# Editing a minibinder against pyridoxamine 5′-phosphate oxidase from *Methanomethylovorans*

Target sequence: MHEHEKEIEDLIGSIMAAELLAVLATKAPEYPYTNLVAFAATEDLKRLLFVTTRSTRKYLYLISDNRASLLIDNRSNSFIDFRDAVAINATGRVREADRENYSRLGDIYLRKHPYLRGFFSSDSSALMCMDVEKYIIVRDFQNVVELDM

Starting binder sequence: SEEYERRLASLLARAAKLKGQIQAGEAKLMAAIAAGEENSPQGKADKARLQDLIPKYLITLFLITEIQDILS

All structures and effects on binding described here were computed, and none has been tested by experiment.

## Design 1: Val55 and Leu62

Per the model, valine in place of Pro55 and leucine in place of Phe62, both in the binder's second helix, probably lowered affinity. Val55 kept proline's contact with target Leu20 and added Tyr115. Leu62 still met target Val37 and Ala38 and gained Leu36, but lost Leu116 and Phe119, suggesting that it was too small to span this hydrophobic patch. The starting design remained the running best.

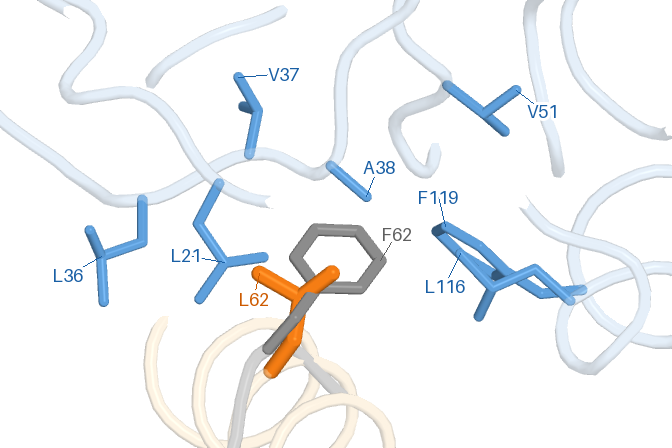
Leucine (orange) in place of Phe62 (gray), with target residues in blue, including Val37, Ala38, Leu116 and Phe119. Here and below, any dashes link polar atoms that lie close in one sampled model; the text follows the consensus of the predictions, so the two can differ.

## Design 2: Ser58 and Phe66

With serine in place of Leu58 and phenylalanine in place of Glu66, affinity in silico declined sharply, and no reliable complex emerged. In the starting binder's second helix, Leu58 had rested on target Leu21, while Glu66 hydrogen-bonded to target Thr52 and Thr53 and formed a salt bridge with target Lys58. A phenyl ring could supply neither polar interaction. Both edits were dropped.

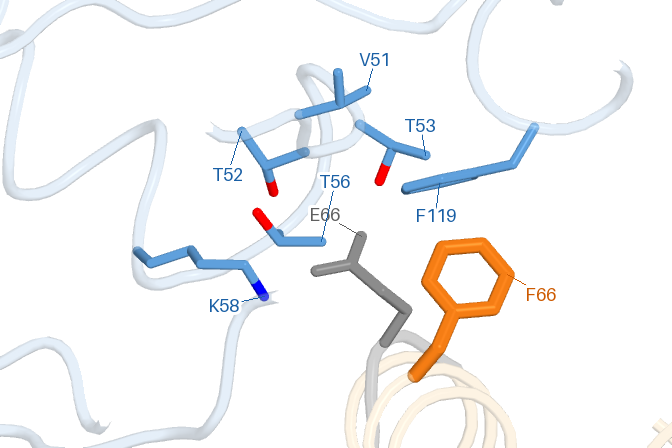
Phenylalanine in place of Glu66, near target Thr52, Thr53 and Lys58.

## Design 3: Pro56 and Ser66

Given proline in place of Lys56 and serine in place of Glu66, the binder was expected to fall far short of the running best in binding. Its placement was uncertain. Proline may have distorted the helix where Lys56 had lain against target Tyr115, and serine lacked the charge for a salt bridge. Neither was kept.

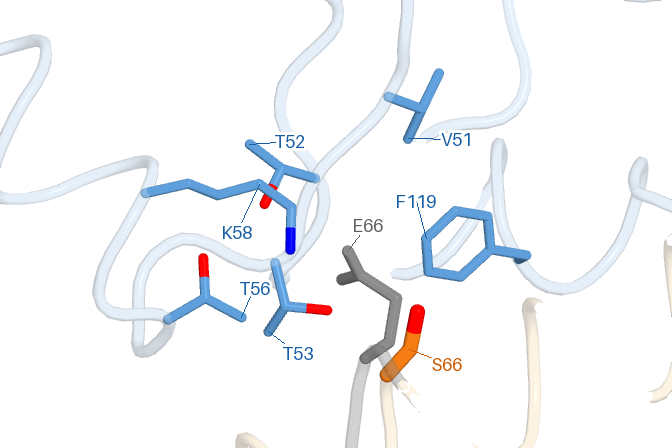
Serine in place of Glu66, near target Thr52, Thr53 and Lys58.

## Design 4: Lys66 and Arg70

Lysine in place of Glu66 and arginine in place of Ile70 were predicted to be highly detrimental to binding, leaving no dependable pose. Ile70, in the binder's tail, had packed against target Thr53 and Thr56. The pair put positive charge near target Arg57 and Lys58, plausibly causing repulsion, and was discarded.

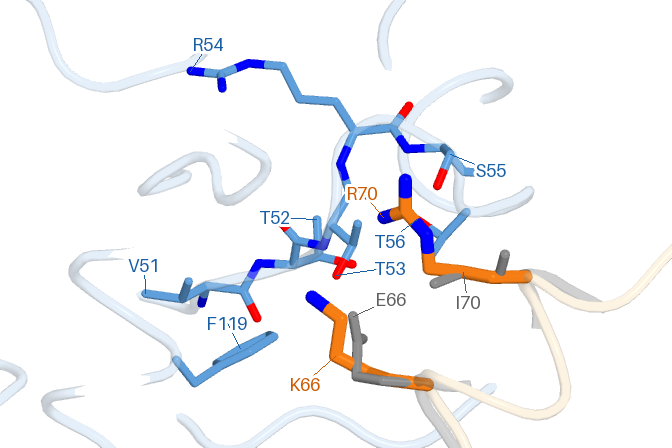
Lysine in place of Glu66 and arginine in place of Ile70, laid onto the earlier pose near target Thr52, Thr53 and Thr56.

## Design 5: Leu62 and Gln66

Following leucine in place of Phe62 and glutamine in place of Glu66, the binder was predicted to bind far less tightly and could not be docked with confidence. Leu62 had still allowed a pose in design 1, so suspicion fell on Gln66. Glutamine resembles glutamate in size and can hydrogen-bond, suggesting that the missing charge mattered. The running best stood.

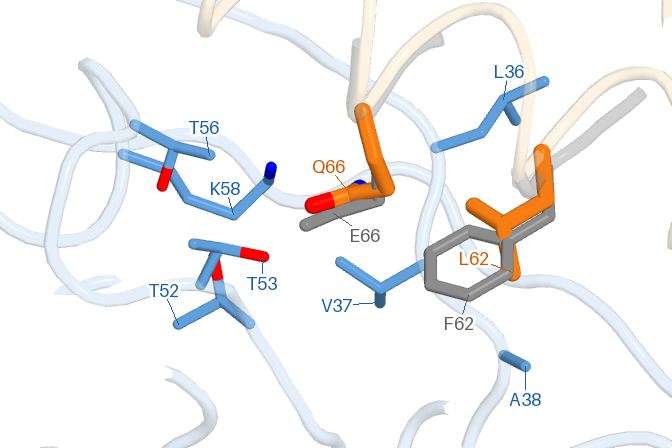
Glutamine in place of Glu66 and leucine in place of Phe62, near target Val37, Ala38, Thr53 and Lys58.

## Design 6: Gly58 and Tyr72

With glycine in place of Leu58 and tyrosine in place of Ser72, the binder's modelled hold on the target loosened. The terminal residue kept its hydrogen bond to target Arg57, which used the binder's backbone. Gly58 only grazed target Leu21, and glycine also tends to destabilize helices, making it the likelier cause. The pair was set aside.

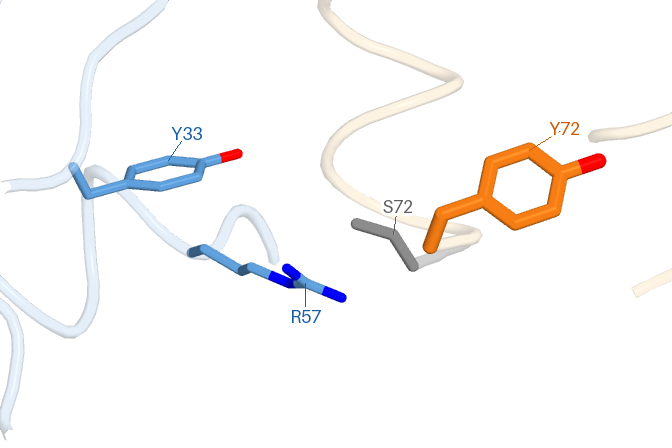
Tyrosine in place of Ser72, near target Tyr33 and Arg57.

## Design 7: Ser59 and Trp62

Serine in place of Ile59 and tryptophan in place of Phe62 probably lowered affinity, according to the model. Trp62 retained phenylalanine's partners, reached target Leu21 and Leu36, and hydrogen-bonded to the Leu36 backbone. However, binder Leu58 lost target Leu21, and binder Asp69 lost its hydrogen bond to target Tyr33. The larger ring may have displaced its neighbors, or polar Ser59 may have suited target Leu116 poorly. Neither advanced.

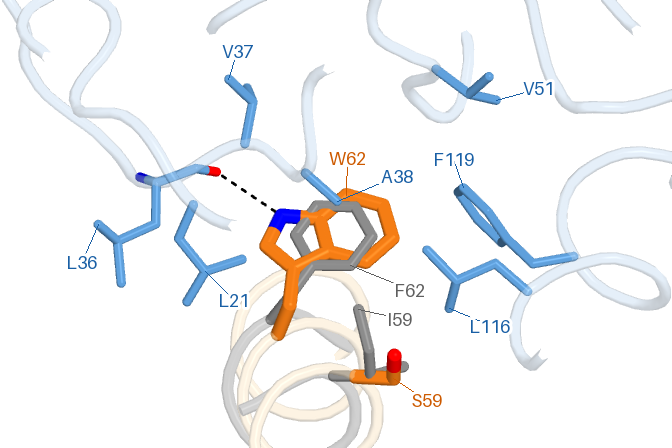
Tryptophan in place of Phe62 and serine in place of Ile59, near target Leu21, Leu36, Leu116 and Phe119.

## Design 8: Lys4 and Phe58

With lysine in place of Tyr4 and phenylalanine in place of Leu58, computed affinity was about on par with the running best. Tyr4, in the first helix, had only brushed target Ser55, and lysine found no lasting partner. Phe58 covered target Leu20 as well as Leu21, so this surface apparently accepted a larger hydrophobe. The binder's tail gained bonds to target Ser55 and Arg57 but lost the packing of Ile70. The edits were not retained.

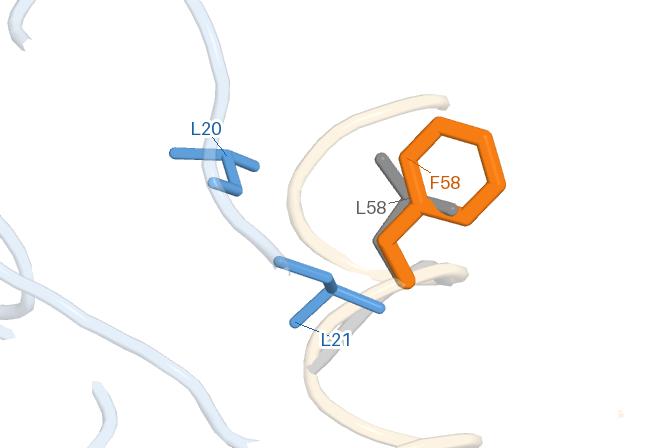
Phenylalanine in place of Leu58, beside target Leu20 and Leu21.

## Design 9: Leu59 and Pro66

Given leucine in place of Ile59 and proline in place of Glu66, binding was expected to fall well below the running best. No trustworthy pose was found. Leucine was a conservative change beside target Leu116, whereas proline removed the carboxylate and could have broken the helix, making it the more probable culprit. Both were abandoned.

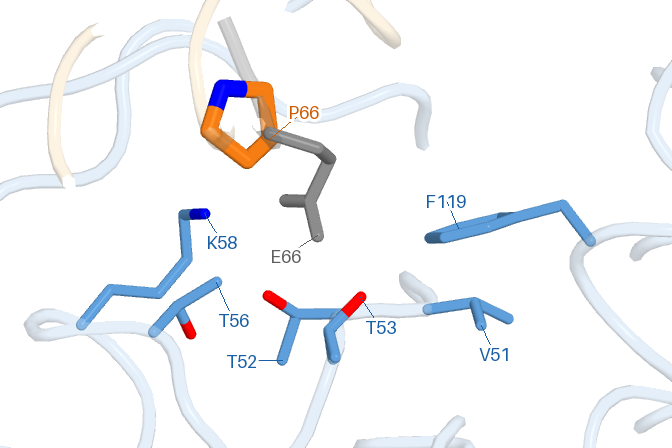
Proline in place of Glu66, laid onto the earlier pose near target Thr52, Thr53 and Lys58.

## Design 10: Asp26 and His69

Aspartate in place of Glu26 and histidine in place of Asp69 were strongly detrimental to predicted binding, and the complex was poorly defined. Glu26, in the first helix, had no persistent partner. Asp69, in the tail, had hydrogen-bonded to target Tyr33 and the backbone of target Arg57 and Lys58, and paired with that lysine's charge. Bulkier, largely neutral histidine probably could not reproduce this network. Neither edit was adopted.

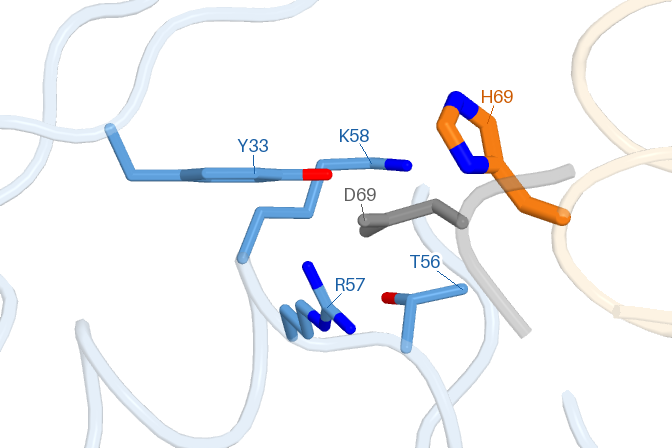
Histidine in place of Asp69, near target Tyr33, Arg57 and Lys58.

## Design 11: Ile66 and Asn72

Following isoleucine in place of Glu66 and asparagine in place of Ser72, the binder was expected to bind much less tightly, with no settled position. Ser72 had bonded through its backbone, which asparagine could also offer. The likelier problem was a nonpolar side chain facing target Thr53 and Lys58. The running best was unchanged.

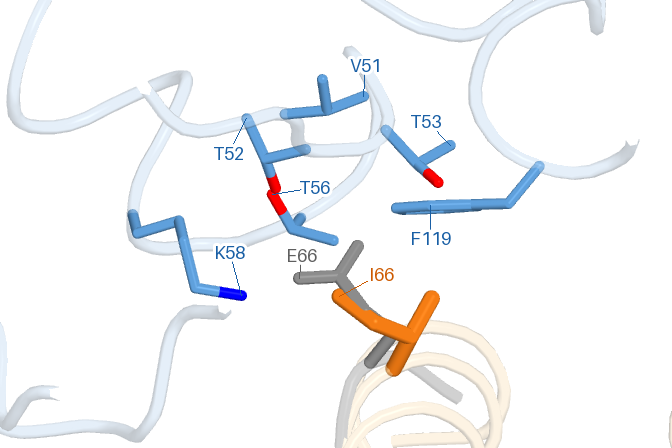
Isoleucine in place of Glu66, near target Thr52, Thr53 and Lys58.

## Design 12: Tyr62 and Glu69

With tyrosine in place of Phe62 and glutamate in place of Asp69, the predicted grip loosened. Tyr62 added packing on target Leu21 and Leu36 and a hydrogen bond to the target's Val51 backbone. Glu69 preserved aspartate's polar bonds but stopped packing on target Arg57. Binder Leu58, Glu66 and Ile70 also lost packing, so the larger side chains may have disturbed the fit. Both were left behind.

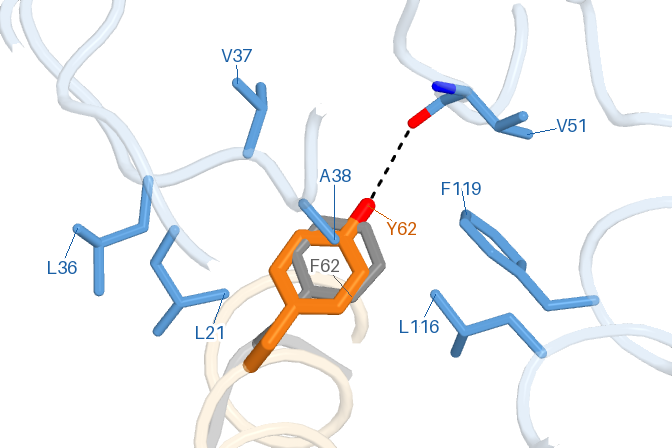
Tyrosine in place of Phe62, near target Leu21, Leu36, Val51 and Phe119.

## Design 13: Lys58 and Asn62

Per the model, lysine in place of Leu58 and asparagine in place of Phe62 probably lowered affinity greatly, and no credible pose remained. Both edits presented polar groups to a hydrophobic surface, including target Leu21, Val37 and Leu116, where shedding water would presumably bring little return. They were discarded.

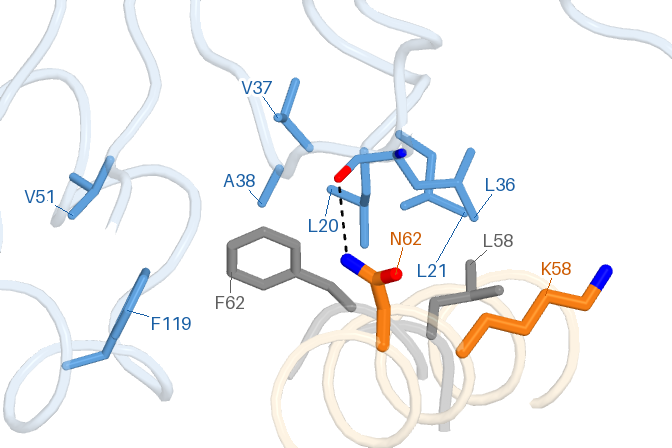
Asparagine in place of Phe62 and lysine in place of Leu58, near target Leu21, Val37, Ala38 and Phe119.

## Design 14: Met58 and Val63

With methionine in place of Leu58 and valine in place of Leu63, affinity in silico declined steeply. Met58 reached target Leu20 and Leu21. Leu63, in the second helix, had packed on target Leu116 and Phe119, but shorter valine merely skimmed Leu116. Binder Asp69 also lost target Tyr33 and its bond to the target's Lys58 backbone. Underfilling at position 63 may have unsettled the interface, and the pair was dropped.

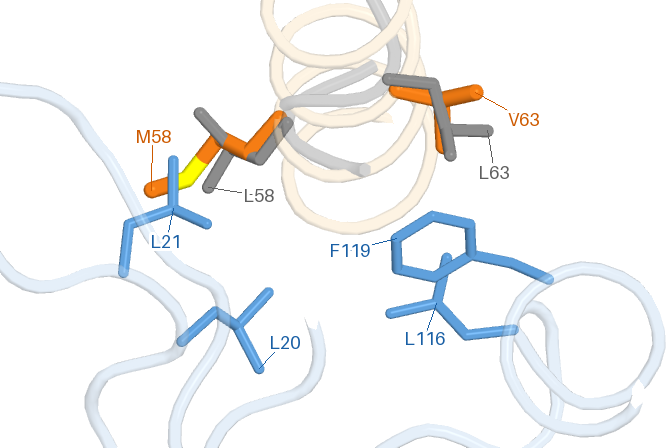
Methionine in place of Leu58 and valine in place of Leu63, near target Leu20, Leu21, Leu116 and Phe119.

## Design 15: Lys30 and Phe63

Given lysine in place of Met30 and phenylalanine in place of Leu63, the variant was expected to roughly equal the running best in binding. The first helix gave up only Met30's faint contact with target Phe79. Phe63 kept both target Leu116 and Phe119, consistent with a need for hydrophobic reach here. Neither edit was carried forward.

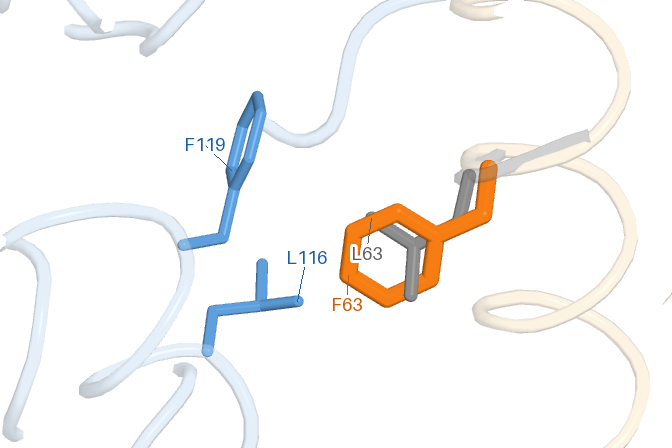
Phenylalanine in place of Leu63, beside target Leu116 and Phe119.

## Design 16: Gln52 and Ile58

Glutamine in place of Asp52 and isoleucine in place of Leu58 were about neutral for predicted binding. Position 52, in the second helix, stayed at the fringe of target Tyr115. Ile58 covered target Leu20 and Leu21, again suggesting tolerance for different hydrophobic shapes. The starting design remained the running best.

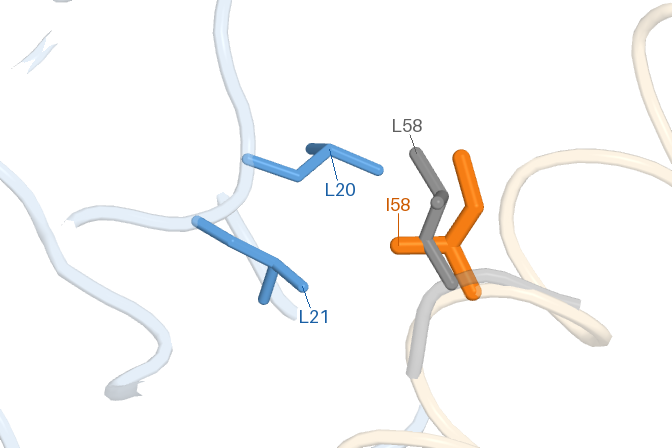
Isoleucine in place of Leu58, beside target Leu20 and Leu21.

## Design 17: Ser65 and Thr67

Following serine in place of Thr65 and threonine in place of Ile67, the binder was predicted to bind more tightly. Near the end of the second helix, Ser65 settled against target Leu36, which threonine had hardly reached. Position 67 had no regular partner before or after.

In the tail, binder Asp69 and Leu71 gained backbone hydrogen bonds with target Arg57 and Ser55, respectively. Leu71 also packed on Arg57, while Ile70 left target Thr53 and Thr56. The smaller side chains may have let the tail reseat, although similar bonds had brought no gain in design 8, so the contacts were an incomplete explanation. This became the running best.

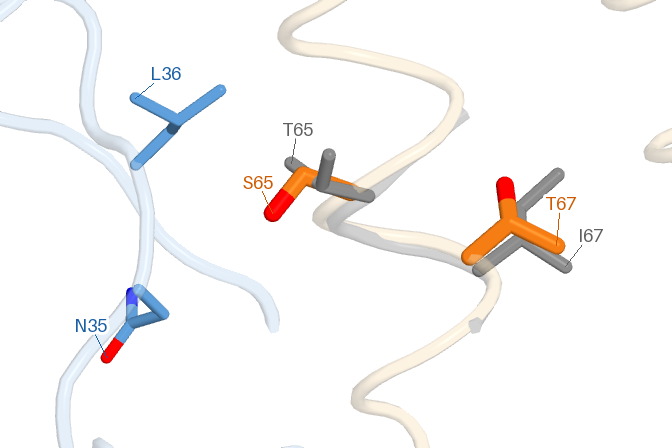
Serine in place of Thr65 and threonine in place of Ile67, near target Asn35 and Leu36.

## Design 18: Met63 and Ile66

With methionine in place of Leu63 and isoleucine in place of Glu66 added to design 17, the modelled hold loosened drastically and the pose became unreliable. Methionine remained a long hydrophobe, seemingly suited to target Leu116 and Phe119. As in design 11, isoleucine removed the charge facing target Lys58, the more plausible cause. Design 17 stayed the running best.

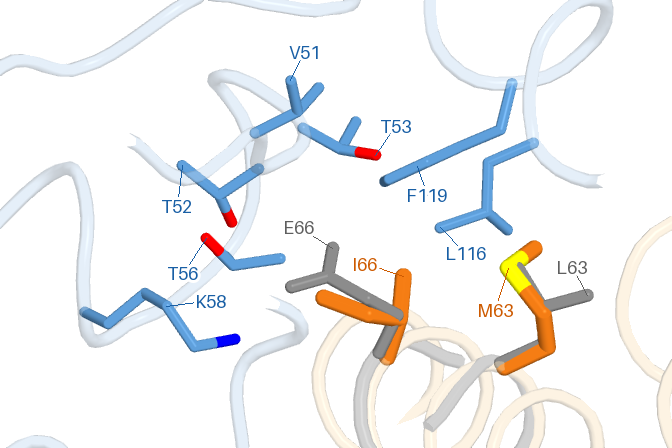
Isoleucine in place of Glu66 and methionine in place of Leu63, near target Thr53, Lys58, Leu116 and Phe119.

## Design 19: Thr55 and Asp66

Per the model, threonine in place of Pro55 and aspartate in place of Glu66 probably boosted affinity over design 17. Shorter Asp66 lost target Thr52 but kept the hydrogen bonds to Thr53, the salt bridge with Lys58 and the packing on Phe119. Charge therefore seemed more important here than length.

Thr55 touched target Tyr115 as well as Leu20, binder Asp52 hydrogen-bonded to Tyr115, and binder Ile70 regained target Thr53. The same Tyr115 contacts had appeared in design 1, so they alone did not ensure improvement. Both edits were kept, though their contributions could not be separated.

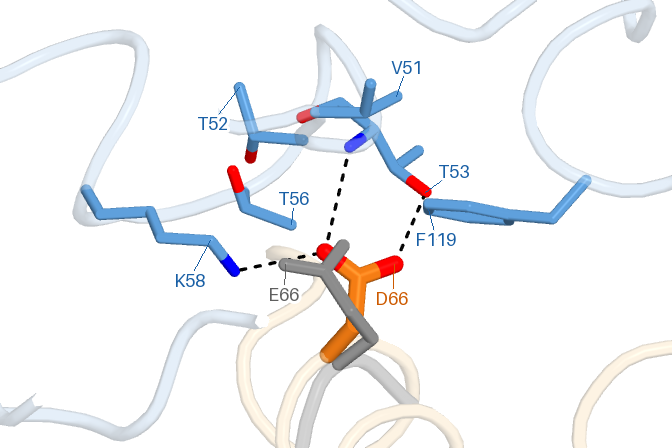
Aspartate in place of Glu66, near target Thr53, Lys58 and Phe119.

## What the target wants from a binder

Design 19 was the best overall, carrying Thr55, Ser65, Asp66 and Thr67. Its interface was confidently modelled, and its predicted binding far surpassed that of the starting design.

Final binder sequence: SEEYERRLASLLARAAKLKGQIQAGEAKLMAAIAAGEENSPQGKADKARLQDLITKYLITLFLISDTQDILS

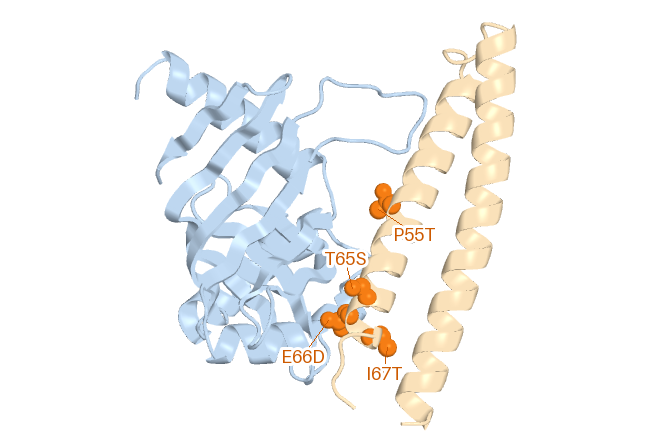
The final complex, with the target pale blue, the binder pale orange and side chains that differ from the start as orange spheres.

The predictions favored acidic side chains at binder positions 66 and 69, both paired with target Lys58. Every variant without a carboxylate at either position lost its reliable pose. The best design used aspartate at both, backed by hydrogen bonds from the tail to the target's Ser55 and Arg57 backbone.

They also favored a hydrophobic face on the second helix. Phenylalanine at binder position 62 bridged target Val37, Ala38, Leu116 and Phe119, with binder Ile59 alongside on target Leu116. Position 63 accepted leucine or phenylalanine, and position 58 accepted leucine, isoleucine or phenylalanine against target Leu21. Thr55, Ser65 and Thr67 were favored as members of their pairs.

Since edits always came in pairs, individual causes remained inferences. The predictions nevertheless argued against removing or reversing either acidic charge, putting small or polar residues on the hydrophobic face, introducing proline into the second helix, or enlarging Phe62 merely to gain contacts.